Designing a minibinder against a Propionispira tetratricopeptide repeat-containing protein

A phenylalanine on a loop marked one end of the binding site on the target, a tetratricopeptide repeat-containing protein from Propionispira. Beside it ran a helical surface of methionines and other nonpolar residues, edged with charged side chains. The starting binder had 63 residues, arranged as two helices joined by a loop. All structures and outcomes here were computed, and none was measured in an experiment.

Target sequence: MFFWNNNKKKQEVPVIEKVEVADIEKLKEKIECLETDLTAALGKDRIACLNALGSAYMEIQDTEQAIHYYEISLEEDTVFGKACTDLMSLYNIKRREAAVAKDDEQLQLYLNKIDNLMQTTKTIMRKV

Starting binder sequence: MSREERERTERLIRLLEVAIRDVIEIIRDIVRSGRYSREELRKVLDFLAYLLREKRRARRRLR

This is the structural model for those sequences.
């Protein structure tokens, strides 16, 4: 009896595919709802909506859209929070991709974004 | 310390822990890539040290 061979491929693949597809579709539905809500959202509700969009796009691994919404959130509400910590991770993903691709322009761009984010974080935290 | 101040401090510590993890990953990836300047690495290392000091400060407020 091959315990590894018997239970790994044939039974788990269909279950994993079904769960992954359903999870992705739920995230896409969530994103559509959030983008609709954003059109009318103001103040703290707008910031929450922007952060939720950033998070949802991270979950579907759309790094560029996650950066887009988190940068808007941080520009409109400059606080040390989820937008800062997630942007740090997202910028490093883009930096790593640029390094692998030997794209010096993109590498320098995201190194600069990381540096600016570090400076912004220090400025925020000095304000008590 | 008020209940609100304690809760705010605890949230700050959790955010600092996430930020510290993120910065450690940046350092690790920069070093492994071999495509970095000494100045770039120094900036990120200095920021890690800063975050660690802020976390220690926040923890002392909870004691």

Each design was made from the working design, meaning the best one up to that point, and compared with it. Substitutions always refer to the binder.

Design 1. E25F/Y50L changed E25 in helix 1, which grazed target N92, and Y50 in helix 2, which lay against target K122 and M125. The calculation disfavored the pair. F25 still only grazed N92, while L50 kept K122 but lost M125, suggesting that leucine was too short to stand in for the ring.

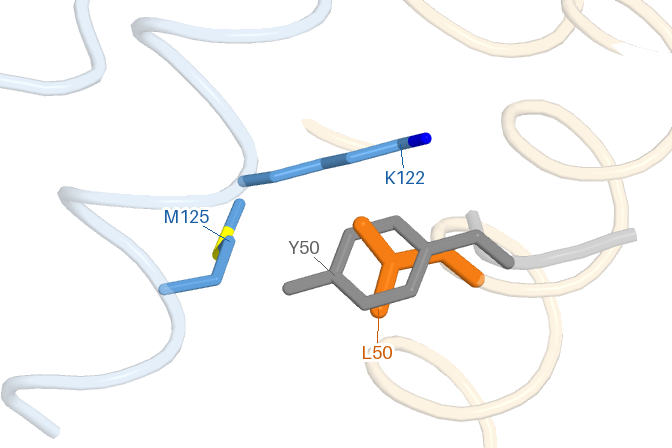
Y50L beside target K122 and M125, with the old side chain gray, the new one orange and target residues blue. Each close-up shows one of several predicted models, with close polar atoms joined by dashes; the description keeps to bonds found in a majority of the models.

Design 2. L15H/Y50F replaced a helix 1 leucine resting on target F80 and G81, and removed the hydroxyl from the tyrosine beside target K122 and M125. The result was about even, and neither substitution was kept. H15 held the loop contacts and added target K82, F50 retained the tyrosine's partners, and binder E40 left target L111. The hydroxyl appeared dispensable, although the two substitutions could have offset each other.

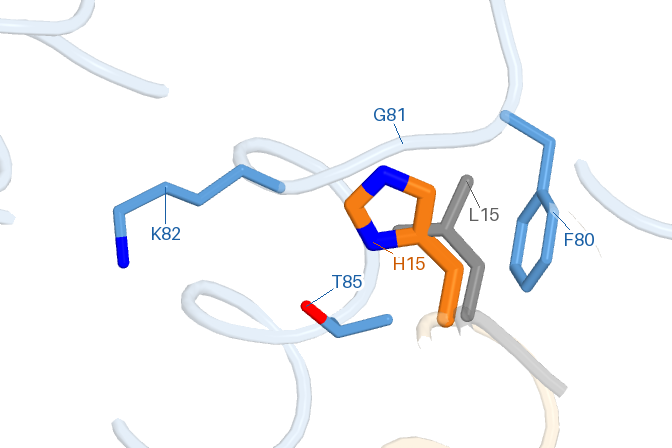
L15H with target F80, G81, K82 and T85.

Design 3. L16R put arginine in place of a helix 1 leucine that touched target F80 and M125. It was strongly disfavored by the calculation. R16 reached the same residues, but binder L12 lost F80 and binder D22 lost target M88. A long, charged side chain probably fitted poorly between these nonpolar partners and disturbed the seating of the helix.

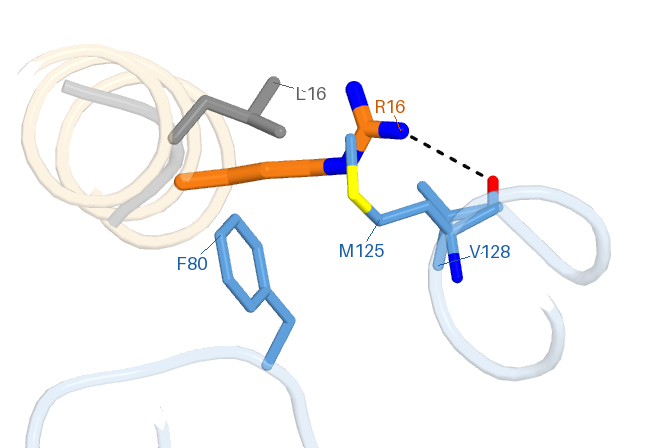
L16R with target F80, M125 and V128, the old binder laid onto the new pose.

Design 4. L16A/F47I shortened the same leucine and replaced F47 in helix 2, whose ring met target M118, T121 and K122. The calculation strongly disfavored this design. The binder could not be placed reliably, so no new contacts could be read. Loss of nonpolar bulk from both helices was a plausible cause, with the share of each substitution unknown.

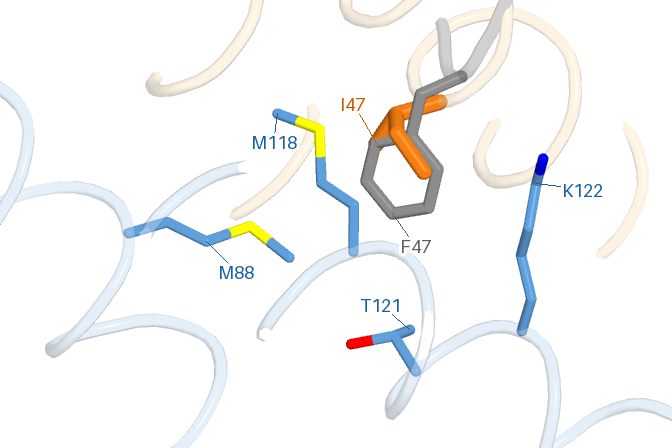
F47I with target M88, M118, T121 and K122.

Design 5. Y50L, this time alone, replaced the tyrosine spanning target K122 and M125. It was strongly disfavored. L50 touched only K122, and binder E54 also lost M125, although binder L51 gained it. The ring's reach to that methionine seemed to matter. The milder setback in design 1 hinted that replacing E25 had partly compensated there.

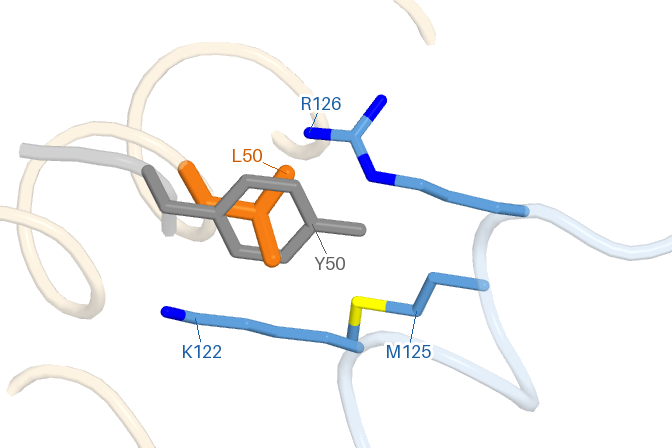
Y50L with target K122, M125 and R126.

Design 6. R35V changed the binder's loop, where arginine leaned on target A99 and formed a salt bridge with target D104. The calculation disfavored the valine. V35 gave up both interactions for a glancing contact with target L107, and was probably too small to supply much in their place.

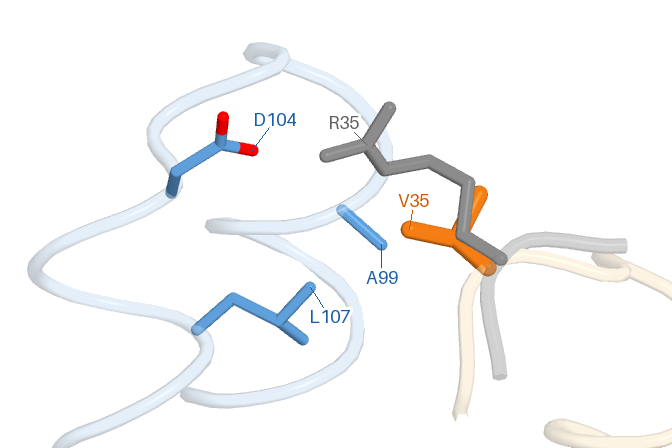
R35V with target A99, D104 and L107.

Design 7. E40K reversed the charge of a helix 2 residue lying against target L111. The calculation showed no clear preference, and the starting sequence remained the working design. K40 kept L111 and gained a salt bridge to target D115. That aspartate already paired with binder K43 in the starting complex, so another positive partner may have added little.

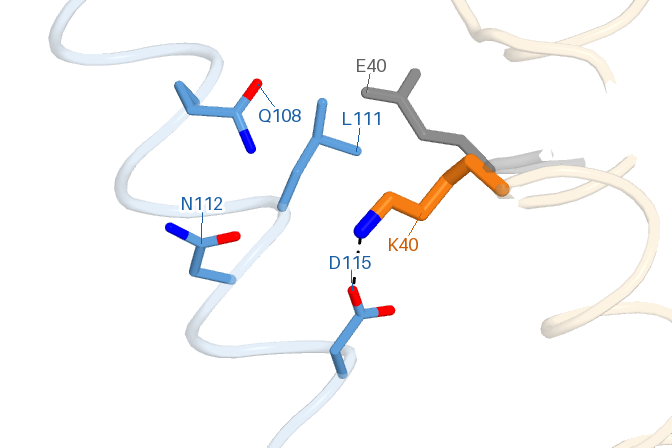
E40K with target Q108, L111, N112 and D115.

Design 8. E25Q/E54K replaced two glutamates, one at the fringe of target N92 and the other in helix 2 against target M125. The pair was strongly favored by the calculation and became the working design. Q25 and K54 had the same partners as before, so the contacts did not explain the gain. Removing negative charge may have lowered the cost of shedding water or improved longer-range electrostatics, but neither substitution could be credited alone.

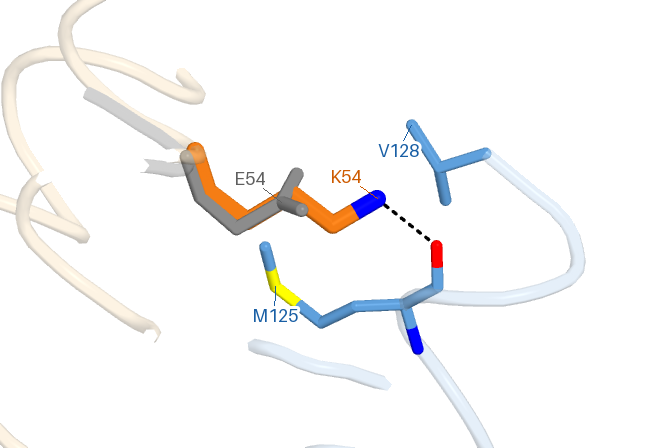
E54K with target M125 and V128.

Design 9. K43F exchanged the helix 2 lysine that formed a salt bridge with target D115 for an aromatic ring. The calculation disfavored it by a wide margin. F43 touched target D115, M118 and Q119, but the charge pair was gone. Covering a carboxylate with a nonpolar ring likely cost more than the broader contact returned.

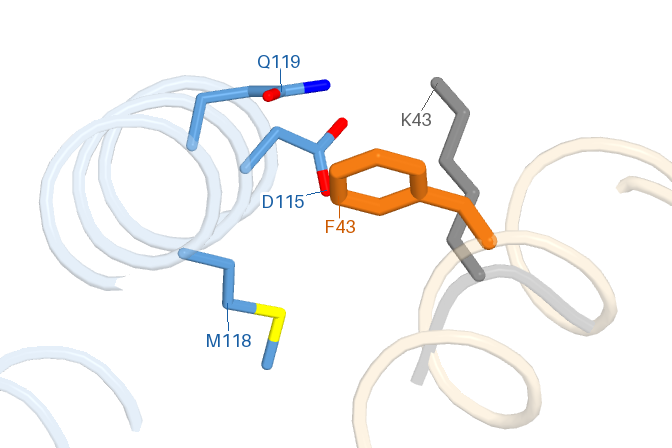
K43F with target D115, M118 and Q119.

Design 10. L12M altered a leucine early in helix 1 that rested on target F80. The outcome was essentially unchanged, and leucine stayed. M12 met the same ring, suggesting that either flexible nonpolar side chain could serve at this end of the interface.

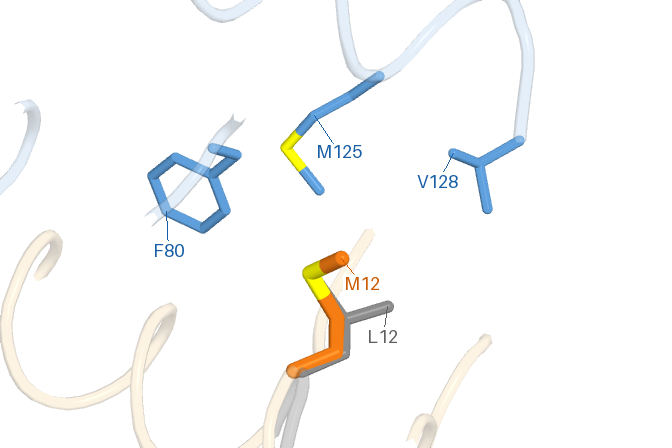
L12M with target F80, M125 and V128.

Design 11. L16E placed an acid where leucine lay between target F80 and M125. This was strongly disfavored. E16 kept both neighbors, binder Y50 gained a hydrogen bond to the backbone of target K122, and binder L51 reached M125, while binder D22 lost target M88. Together with L16R, the result suggested that this nonpolar patch accommodated neither sign of charge.

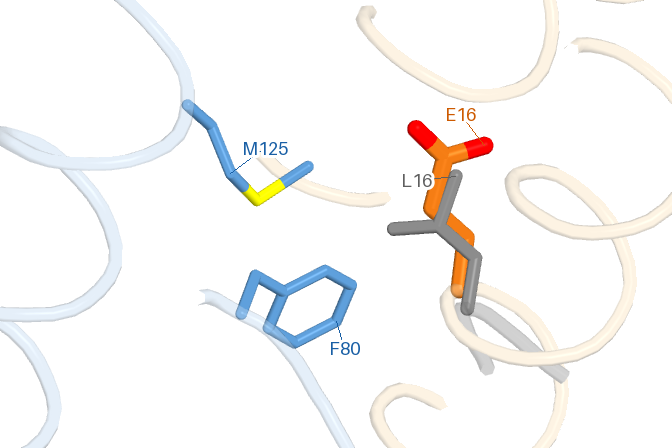
L16E with target F80 and M125.

Design 12. I30M changed an isoleucine late in helix 1 that sat against target R95. The calculation favored it, and it joined E25Q/E54K in the working design. M30 had the same partner, so the reason was not evident from its contacts. An unbranched, more flexible chain may have settled better along the nonpolar stem of the arginine.

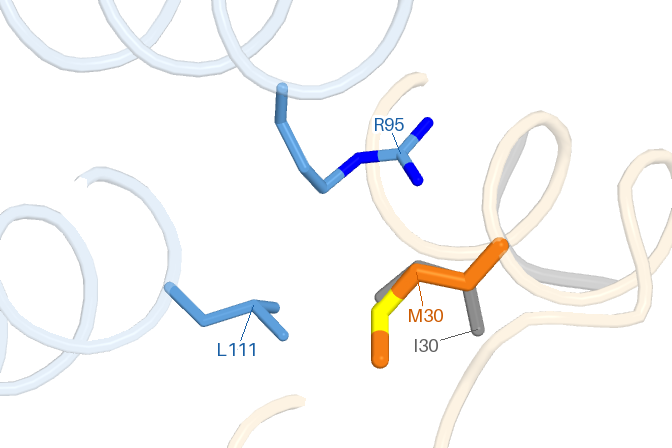
I30M with target R95 and L111.

Design 13. L16I/F47W reshaped the leucine beside target F80 and M125 and enlarged the ring that now met target M88, M118, T121 and K122. The combination was disfavored. I16 kept its partners, but W47 lost M88. Binder L51 gained M125 as binder L12 lost it, and binder A19 and M30 parted from target F80 and R95, respectively. The center of the interface seemed sensitive to shape even among nonpolar residues, though either substitution could have been responsible.

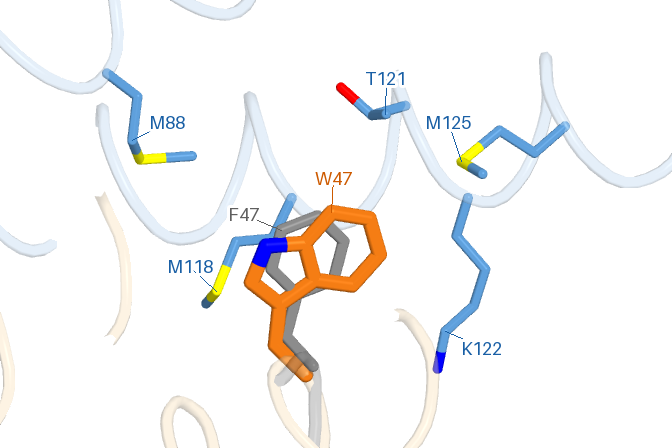
F47W with target M88, M118, T121, K122 and M125.

Design 14. Y50F alone removed the hydroxyl from the ring against target K122 and M125. It was neither favored nor disfavored, so tyrosine was retained. F50 preserved both contacts, although binder L12 slipped off M125. Set beside Y50L, this pointed to the aromatic ring as the useful part of the residue.

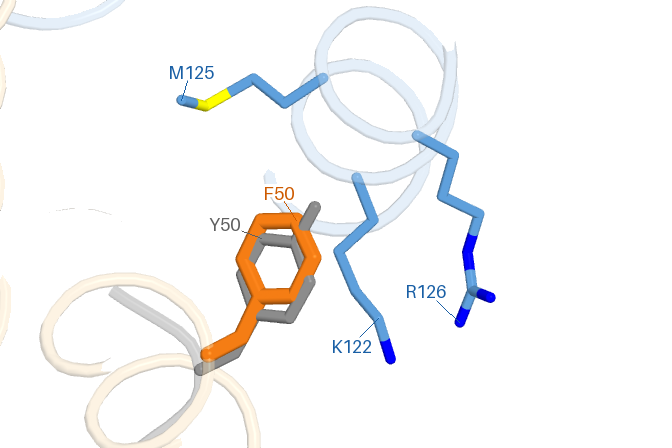
Y50F with target K122, M125 and R126.

Design 15. L12I/R35I changed the leucine touching target F80 and M125 and the loop arginine engaging target A99 and D104. The calculation rated it level with the working design, and it was set aside. I12 only skimmed its neighbors, while I35 met target K10 instead. Binder D29 gained a salt bridge to target R95, and binder Y36 hydrogen-bonded to R95 and touched target L111. These gains may have balanced the missing arginine and the contacts lost by binder I26, D29 and M30.

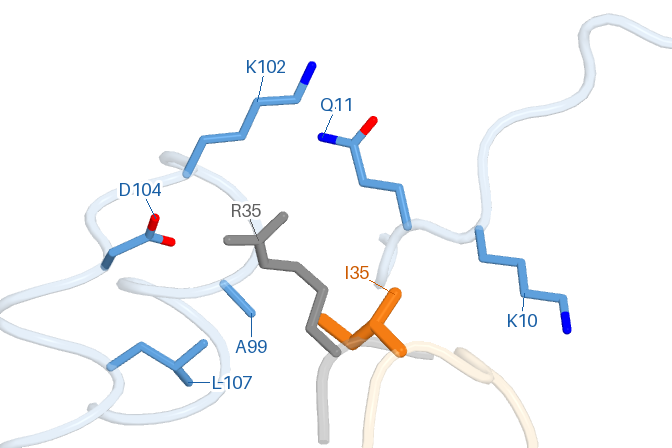
R35I with target K10, Q11, A99, K102, D104 and L107.

Design 16. D22A/R35Y trimmed a helix 1 aspartate lying on target M88 and again replaced the arginine beside target A99 and D104. No clear difference emerged, and the pair was not carried forward. A22 made only faint contacts, and binder L12 and I26 lost target M125 and I114, respectively. Y35 lay against target A99 and L107 and hydrogen-bonded to D104, plausibly filling the arginine's role as valine had not.

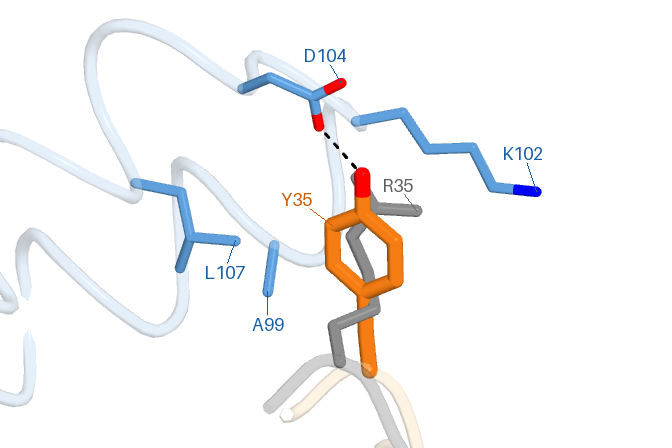
R35Y with target A99, K102, D104 and L107.

Design 17. L15W/D29E enlarged the leucine on target F80 and G81 and lengthened a helix 1 aspartate, which hydrogen-bonded to target N92 and paired with target R96. The calculation was indifferent, and the working design stood. W15 added target K82 and T85, while E29 kept the polar links and added a salt bridge to target R95. Binder Y36 also gained contacts, but losses at binder I26, M30 and R35 may have canceled any benefit.

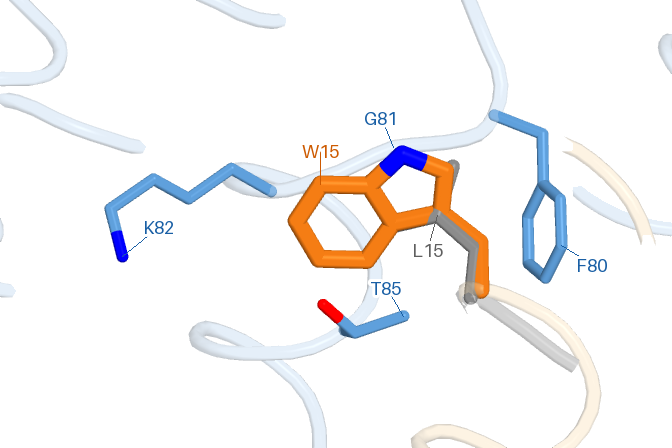
L15W with target F80, G81, K82 and T85.

Design 18. I26T put a smaller, polar residue in place of the helix 1 isoleucine that touched target N92 and I114. The calculation strongly disfavored it. T26 hydrogen-bonded to N92 but no longer reached I114, and binder D29 lost its own hydrogen bond to N92 while gaining a salt bridge to target R95. The new hydrogen bond thus seemed a mere exchange, paid for with nonpolar bulk. Losing I114 was unlikely to be the whole cause, since designs 15 to 17 had tolerated that.

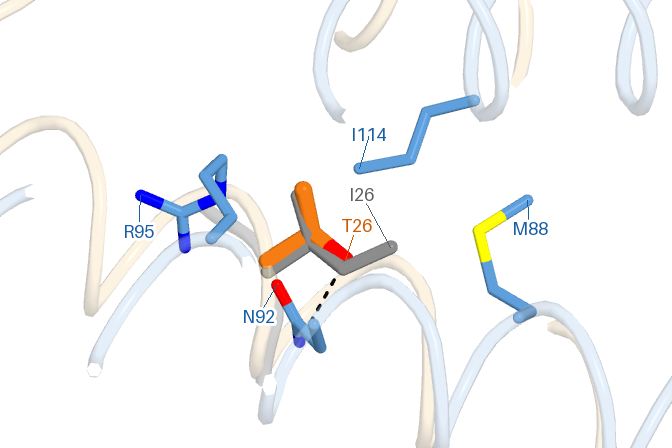
I26T with target M88, N92, R95 and I114.

Design 19. L15Y/D29E placed tyrosine where leucine met target F80 and G81, and again lengthened the aspartate linked to target N92 and R96. It came out about equal and was not adopted. Y15 extended to target K82 and T85, and E29 paired with both target R95 and R96, but binder M30 lost R95 and binder F47 lost target M88. As in design 17, extra contacts at the rim appeared to be traded against others.

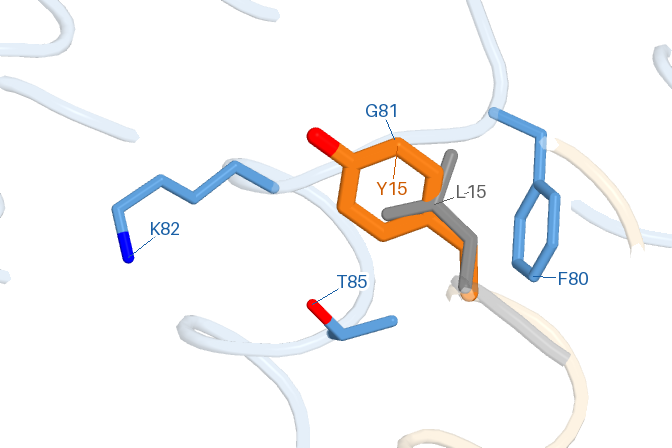
L15Y with target F80, G81, K82 and T85.

The best overall was design 12, carrying E25Q/I30M/E54K. The calculation strongly favored it over the start, and its interface was predicted with confidence. In that model, binder K54 also hydrogen-bonded to the backbone of target M125, and binder V44 touched target M118.

Final binder sequence: MSREERERTERLIRLLEVAIRDVIQIIRDMVRSGRYSREELRKVLDFLAYLLRKKRRARRRLR

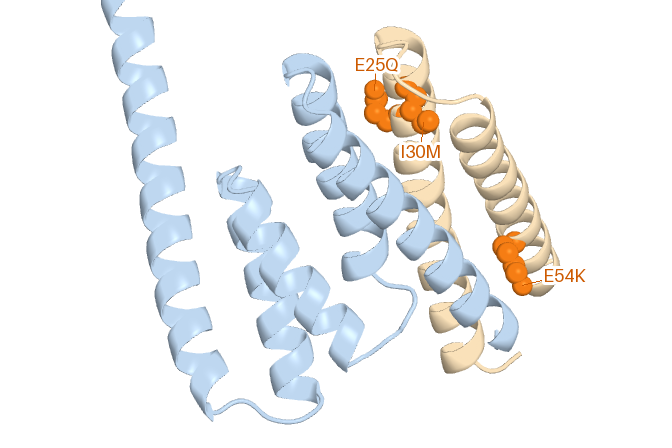
The whole final complex, with the target pale blue, the binder pale orange and side chains that differ from the start as orange spheres.

Against this target, the predictions favored a closely fitted nonpolar center. On the binder, that meant leucine at 16 against target F80 and M125, isoleucine at 26 beside target N92 and I114, and tyrosine or phenylalanine at 50 across target K122 and M125. Phenylalanine at 47, over target M118, also appeared important, although it was only changed together with position 16. Around this center, the predictions favored lysine at 43 opposite target D115, methionine at 30 along target R95, and the combination of glutamine at 25 and lysine at 54 in place of glutamates.

Binder positions 12 and 15 were more permissive, with 12 accepting similar nonpolar residues and 15 accepting rings in paired substitutions. Either acid appeared to serve at 29. Arginine suited 35, where valine was disfavored but tyrosine and isoleucine were tolerated alongside other substitutions. The predictions argued against charge at 16, a small polar residue at 26, a nonpolar ring at 43 and leucine at 50, and added contacts at the rim were not enough to improve predicted binding.